The target is a bacterial C_GCAxxG_C_C family protein, or possibly one domain of it.

Target sequence: MNKFETTAANYYMNGFNCAQAVLVAYKEELSIPEKELLKISCGFGAGMGRLQNTCGAVSGAYMVIGLKFGKDSKEDNDAREKTYGLVREFDLEFKRKHISSNCKELLNCDLLSEDGQKYFKENNLSETICRKCVVDSVSILNKLLKK

Starting antibody Fv, numbered sequentially along each chain: VH: QVQLQQSDAELVKPGASVKISCKASGYISTALTIHWVKQKPEQGLEWIGYILLSSGRTKYNEKFKGKATLTADKSSSTAYMQLNSLTSEDSAVYFCKMHNANYWGQGTTLTVSS VL: DIVMTQSQKFMSTSLGNRVSVTCKASQNIDGWVAWFQQKPGQSPKTLIYSASKRYSGVPDRFTGSGSGTDFTLTINNVQSEDLAEYFCQQFDDALTTFGGGTKLEIK

Here is the predicted structure of the unmutated complex.
């Protein structure tokens, strides 16, 4: 694993969610304080607050893409289209590895239920699915960023 | 616990078609992905493809395109695999399996014999 | 596609011995490998996931090791019930693939 992947995996393993882990791995390139990166991404964990929509590792990657290339002025439609193109490429590559980018489809359990939480822990899905999604999200992102 | 129950063994003639089912039960979400795997006697396991029950989206091993068709009934949590234009090479045990979990169906034995 | 190669198709051993089954990936898959045991007439059962982690209920005489491209399943103190076929599987890619299998026999 390279430096970015190792950093993301460490944050995920030390109490931060998938979205926080992916975004903060790029903190030195983004010139944004770590606390702000952690706060803005926090709500995207567990597929957005355990609603289990888009995987947090995927949302975190989209935040990195946006911060690096995003449209920040009214006329810069080229930046928007570049950003959207990278998002679509990321989605294709992520689904090639994981089939889906949807948290509920990835986990096959409902994180808002007691049975779902038990299933998640008993099958070690934090390691076998979520940690892998974090590492693979950074790996795909680095390839798209030509690192 | 989670279980995958497959349909019974089939004995069919060459040229026929067969449809094998795999029903999921126990605690699971409706967002289930099922893989299908072929095993001929004394041979290894060969991946056929997967299906997402939530959307019906599929992916196939190139070797099985045209041979196998994967479908699903989301409301009954059942995946299906149809095998067409059967030959003796299709005689095997076929398994369904949950994606990224240790849950396998019991296998369905298909015998293609004249 | 990621090719998983088990170069040993057959292995013979005696009860109580130690045996090692090997599996090689055609590219780096980090630790995203599982090991399965299959007895005649049964569906496969997972022994090891993530290269080295045992599934619940698997005896500790089964151990997995390796990373990158080279992986090993080791069975210590072989018992009569360990006579089976053993497969590796990569799950680094959604297009999952299996090794050819290794049959363990007693002499």
């Amino acid at each position: 694993m390279n430096k970015f992947e190792t950093t993301a995996a460490n944050y995920y393993m030390n109490g931060f969610n998938c979205a926080q882990a992916v975004l903060v791995a790029y903190k030195e390139e983004l010139s944004i304080p770590e606390k702000e990166l952690l706060k803005i991404s926090c709500g995207f964990g567990a597929g957005m607050g355990r609603l289990q929509n888009t995987c947090g590792a995927v949302s975190g990657a989209y935040m990195v893409i946006g911060l690096k290339f995003g449209k920040d002025s009214k006329e810069d439609n080229d930046a928007r289209e570049k950003t959207y193109g990278l998002v679509r490429e990321f989605d294709l590559e992520f689904k090639r590895k994981h089939i889906s980018s949807n948290c509920k489809e990835l986990l096959n359990c409902d994180l808002l239920s007691e049975d779902g939480q038990k299933y998640f822990k008993e099958n070690n899905l934090s390691e076998t699915i979520c940690r892998k999604c974090v590492v693979d999200s950074v790996s795909i992102l680095n390839k798209l960023l030509k690192k | 616990q989670v279980q995958l129950q497959q349909s019974d063994a089939e004995l069919v003639k060459p040229g026929a078609s067969v449809k094998i089912s795999c029903k999921a039960s126990g605690y699971i979400s409706t967002a289930l992905t099922i893989h299908w795997v072929k095993q001929k006697p004394e041979q290894g396991l060969e991946w056929i493809g997967y299906i997402l029950l939530s959307s019906g989206r599929t992916k196939y091993n190139e070797k099985f395109k045209g041979k196998a068709t994967l479908t699903a009934d989301k409301s009954s949590s059942t995946a299906y695999m149809q095998l067409n234009s059967l030959t003796s090479e299709d005689s095997a045990v076929y398994f369904c399996k949950m994606h990224n979990a240790n849950y396998w169906g019991q296998g369905t034995t298909l015998t293609v014999s004249s | 596609d990621i090719v998983m190669t088990q170069s040993q198709k057959f292995m013979s051993t005696s009860l109580g011995n130690r045996v090692s089954v090997t599996c090689k990936a055609s590219q780096n898959i980090d630790g995203w490998v599982a090991w399965f045991q299959q007895k005649p007439g049964q569906s496969p059962k997972t022994l090891i996931y993530s290269a080295s982690k045992r599934y619940s209920g698997v005896p500790d005489r089964f151990t997995g090791s390796g990373s990158g491209t080279d992986f090993t399943l080791t069975i210590n103190n072989v018992q009569s019930e360990d006579l089976a076929e053993y497969f590796c599987q990569q799950f680094d890619d959604a297009l999952t693939t299996f090794g050819g299998g290794t049959k363990l026999e007693i002499k």

All structures and binding effects described here are computed predictions, and none has been measured.

The first mutant combines heavy Ile28 to Val with light Asp92 to Tyr. Ile28 only grazes target Asn108, while Asp92 forms salt bridges with target Lys97 and Lys132 but lies near the like-charged Asp136. The predicted interaction with the target is preserved, and the starting design remains the baseline. Val28 makes no steady contact, and Tyr92 packs against and hydrogen-bonds to Lys97, perhaps offsetting the lost salt bridges.

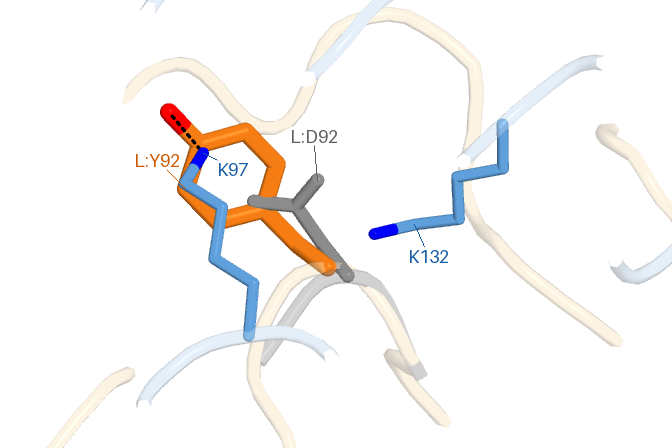
Light Asp92 to Tyr beside target Lys97 and Lys132, with the old side chain gray, the new one orange and target residues blue. Each close-up shows one of several predicted models, with close polar atoms joined by dashes; a bond that most other predictions lack is treated as absent in the text.

Light Ala94 to Tyr alters a CDR-L3 residue that touches target Ile99 and makes backbone hydrogen bonds with Arg96 and Lys97. The modelled complex appears more stable, and this mutant becomes the baseline. Tyr94 keeps the Lys97 bond and packs against Arg96, while CDR-H1 gains hydrogen bonds to target Lys104, Cys109 and Asp110. The ring probably covers surface that a methyl group cannot reach.

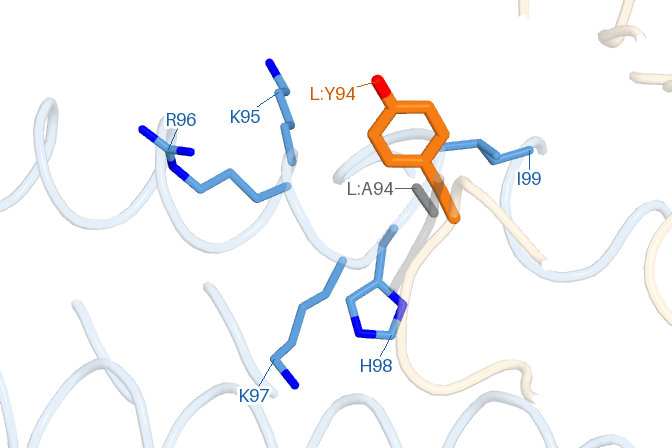
Light Ala94 to Tyr, with target residues Lys95 through Ile99.

Heavy Arg57 to Ile replaces a CDR-H2 side chain that forms a salt bridge with target Glu105 and a hydrogen bond to the Ile99 backbone. Predicted affinity decreases sharply, and the substitution is dropped. Ile57 finds no steady partner, presumably lacking both the reach and the charge of arginine.

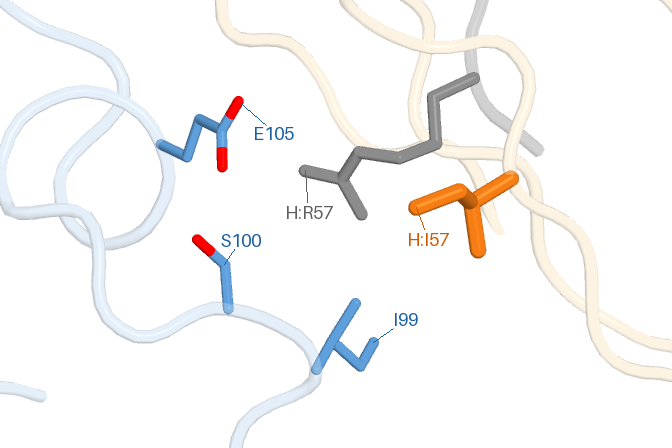
Heavy Arg57 to Ile, with target Ile99, Ser100 and Glu105.

In CDR-L2, light Ser50 to Asn changes a residue that packs against and hydrogen-bonds to target Glu127. The predicted grip is looser than that of the baseline, which stands. Asn50 bonds to the Glu127 backbone instead, and CDR-H1 loses hydrogen bonds, suggesting that the larger amide shifts the fit.

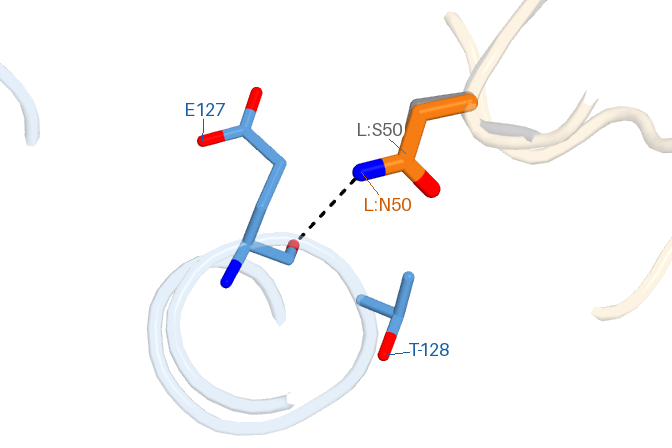
Light Ser50 to Asn, with target Glu127 and Thr128.

Heavy Ala31 to Val and heavy Leu32 to Phe come together in CDR-H1, where Ala31 rests on target Lys104 and Glu105, and Leu32 brushes Asn108. The computed interaction is preserved, leaving the baseline unchanged. Both new residues repeat the old contacts, so the added bulk seems tolerated but unused.

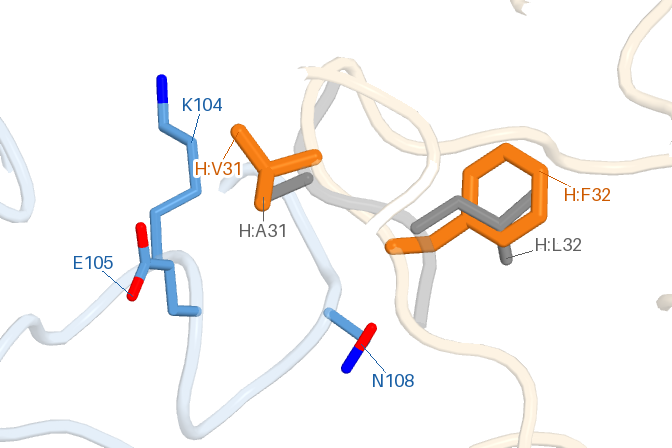
Heavy Ala31 to Val and Leu32 to Phe, with target Lys104, Glu105 and Asn108.

Another mutant pairs light Trp32 to Gln with light Asp92 to Ser. Trp32 lies against target Arg131 and Lys132, and Asp92 forms a salt bridge with Lys97. The modelled complex appears less stable than the baseline, and neither substitution is kept. Both new residues make only glancing contact. Lost aromatic packing, lost charge pairing or both could be responsible.

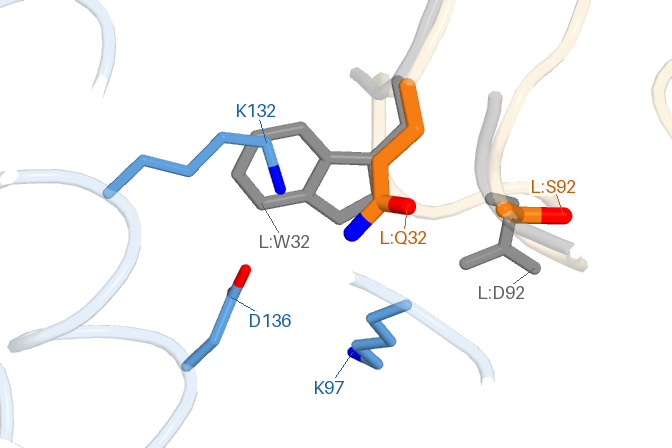
Light Trp32 to Gln and Asp92 to Ser near target Lys97, Lys132 and Asp136, with the old binder overlaid on the new pose.

Light Trp32 to Glu changes only the CDR-L1 residue resting on target Arg131 and Lys132. Predicted affinity decreases greatly, so tryptophan stays. Glu32 forms a salt bridge with Lys132 but sits close to target Asp136. These long basic side chains probably favor a broad ring, which offers packing and possible cation–π attraction without repelling the nearby acid.

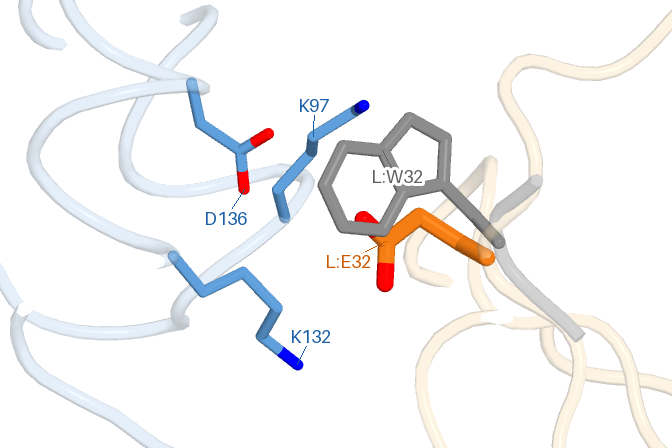
Light Trp32 to Glu near target Lys97, Lys132 and Asp136, with the old binder overlaid on the new pose.

Heavy Ser29 to Phe affects a CDR-H1 residue that nestles against target Asn108 and Cys109 and hydrogen-bonds to their backbone. The predicted grip is far looser, and the baseline holds. The mutant cannot be placed on the target with confidence, so its contacts are unknown. A phenyl ring may be too large here, and it cannot replace the hydroxyl's bonds.

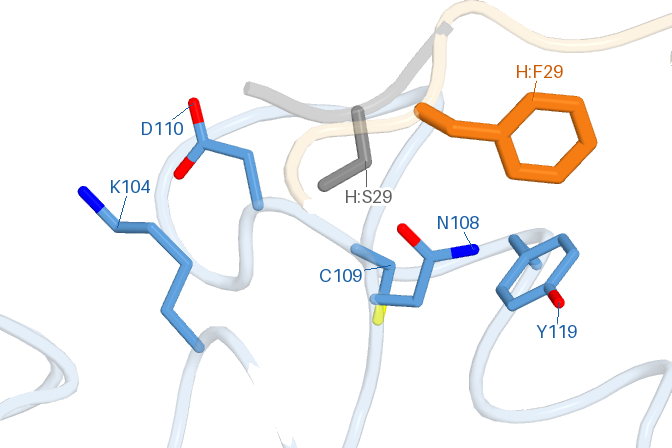
Heavy Ser29 to Phe, with target Lys104, Asn108, Cys109, Asp110 and Tyr119.

Heavy Arg57 to Leu is combined with heavy Asn100 to Tyr. Arg57 engages target Glu105 and Ile99, while Asn100, in CDR-H3, packs against Ile129. The predicted interaction is weakened, and the pair is set aside. Tyr100 retains Ile129 and adds a hydrogen bond to target His98, but Leu57 has no lasting contact. Given the isoleucine result, losing arginine is the likelier cause.

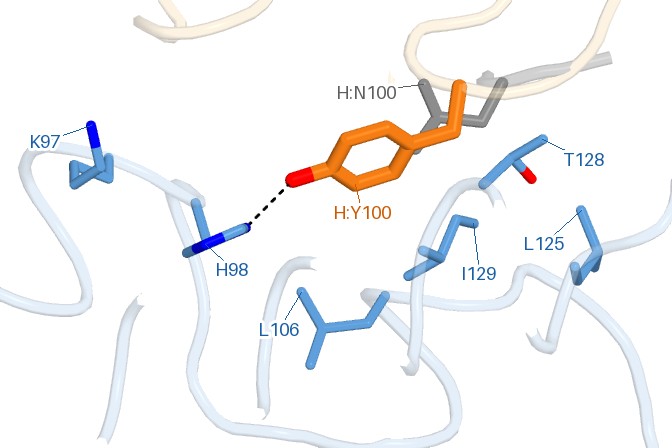
Heavy Asn100 to Tyr, with target residues including His98, Thr128 and Ile129.

Heavy Tyr50 to Asp accompanies light Asp93 to Glu. Tyr50 packs against target Ile99 and bonds to its backbone, whereas Asp93 scarcely reaches Arg96 and Lys97. The modelled complex appears more stable, and both substitutions enter the baseline. Glu93 forms salt bridges with both basic residues, plausibly thanks to its extra methylene. Asp50 has no steady contact, but heavy Lys59 and light Tyr94 now pack against Ile99. Neither substitution is tested alone, so the credit cannot be divided.

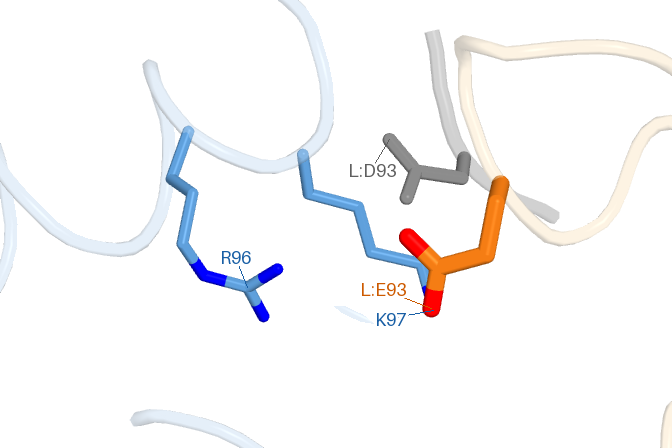
Light Asp93 to Glu, with target Arg96 and Lys97.

Heavy Leu32 to Asn exchanges a residue in marginal contact with target Asn108. Predicted affinity decreases relative to the new baseline, which is retained. Asn32 is just as marginal, so its own contacts do not explain the result. Neighboring heavy Ala31 loses a backbone hydrogen bond to Asn108, hinting that a hydrophobic side chain helps shape the loop.

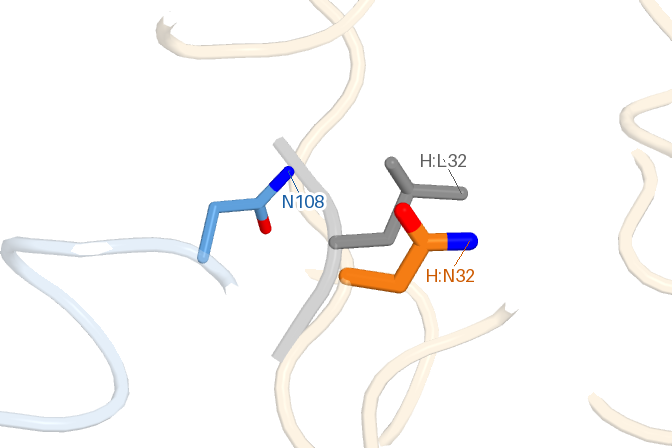
Heavy Leu32 to Asn, with target Asn108.

Heavy Leu52 to Gln alters a CDR-H2 residue packed against target Glu105. The computed grip is looser than before, and leucine is kept. Gln52 maintains the packing and adds a hydrogen bond to Glu105, but that bond may not repay the cost of removing water from the amide.

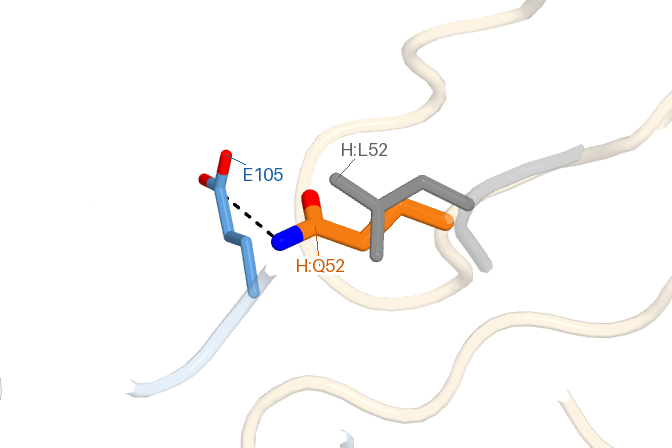
Heavy Leu52 to Gln, with target Glu105.

Heavy Arg57 to Asn is joined by heavy Asn100 to Leu. In this baseline, Arg57 packs against target Ile99 and pairs with Glu105, and Asn100 touches Ile129. The predicted interaction is weakened, so neither carries forward. Asn57 makes no steady contact, and Leu100 packs against target Thr128 instead. The missing salt bridge again offers an explanation, although Leu100 may contribute.

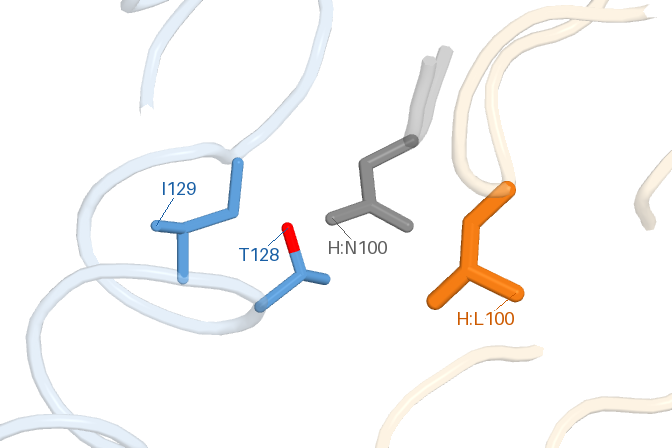
Heavy Asn100 to Leu, with target Thr128 and Ile129.

Light Tyr55 to Phe comes with light Tyr94 to Asn. Tyr55 packs against and hydrogen-bonds to target Asn123, while Tyr94 rests on His98 and Ile99. The modelled complex appears much less stable, and the baseline stays. Phe55, lacking the hydroxyl, only skims Asn123 and Thr128. Asn94 trades ring packing for a bond to the target Arg96 backbone. Either loss could matter.

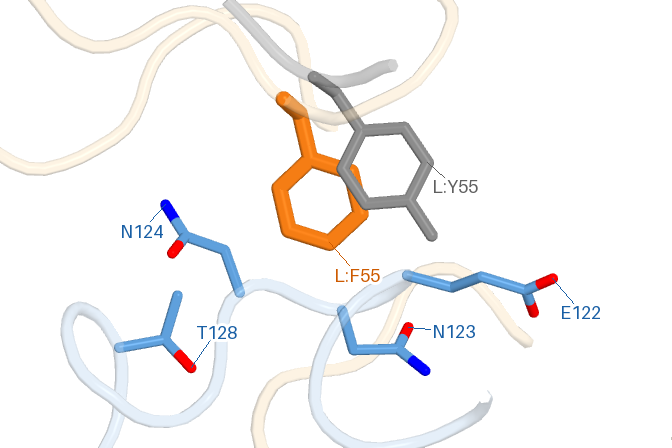
Light Tyr55 to Phe, with target Glu122, Asn123, Asn124 and Thr128.

The best design therefore carries light Ala94 to Tyr, light Asp93 to Glu and heavy Tyr50 to Asp. It is predicted to bind far better than the starting antibody, with a confidently modelled interface.

Final sequence: VH: QVQLQQSDAELVKPGASVKISCKASGYISTALTIHWVKQKPEQGLEWIGDILLSSGRTKYNEKFKGKATLTADKSSSTAYMQLNSLTSEDSAVYFCKMHNANYWGQGTTLTVSS VL: DIVMTQSQKFMSTSLGNRVSVTCKASQNIDGWVAWFQQKPGQSPKTLIYSASKRYSGVPDRFTGSGSGTDFTLTINNVQSEDLAEYFCQQFDEYLTTFGGGTKLEIK

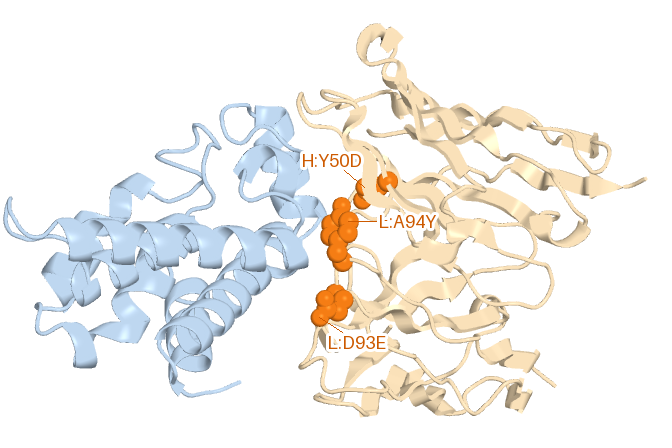
The final complex, with the target pale blue, the binder pale orange and the substituted side chains as orange spheres.

For this target, the predictions favor aromatic rings at light 32, against target Arg131 and Lys132, and at light 94, against His98 and Ile99. They favor a long cation at heavy 57 for target Glu105, and small hydroxyl side chains at heavy 29 and light 50 for target Cys109 and Glu127. Glutamate at light 93 reaches target Arg96 and Lys97, though its benefit is seen only alongside heavy Asp50. Light Tyr55 bonds to target Asn123, and heavy Tyr27, never varied, packs against Cys109, Asp115, Gly116 and Tyr119.

The predictions argue against bulk at heavy 29, an acid at light 32, uncharged replacements at heavy 57 and polar amides in place of leucine at heavy 32 and 52. A new hydrogen bond or salt bridge does not by itself ensure better predicted binding, especially when it costs existing packing.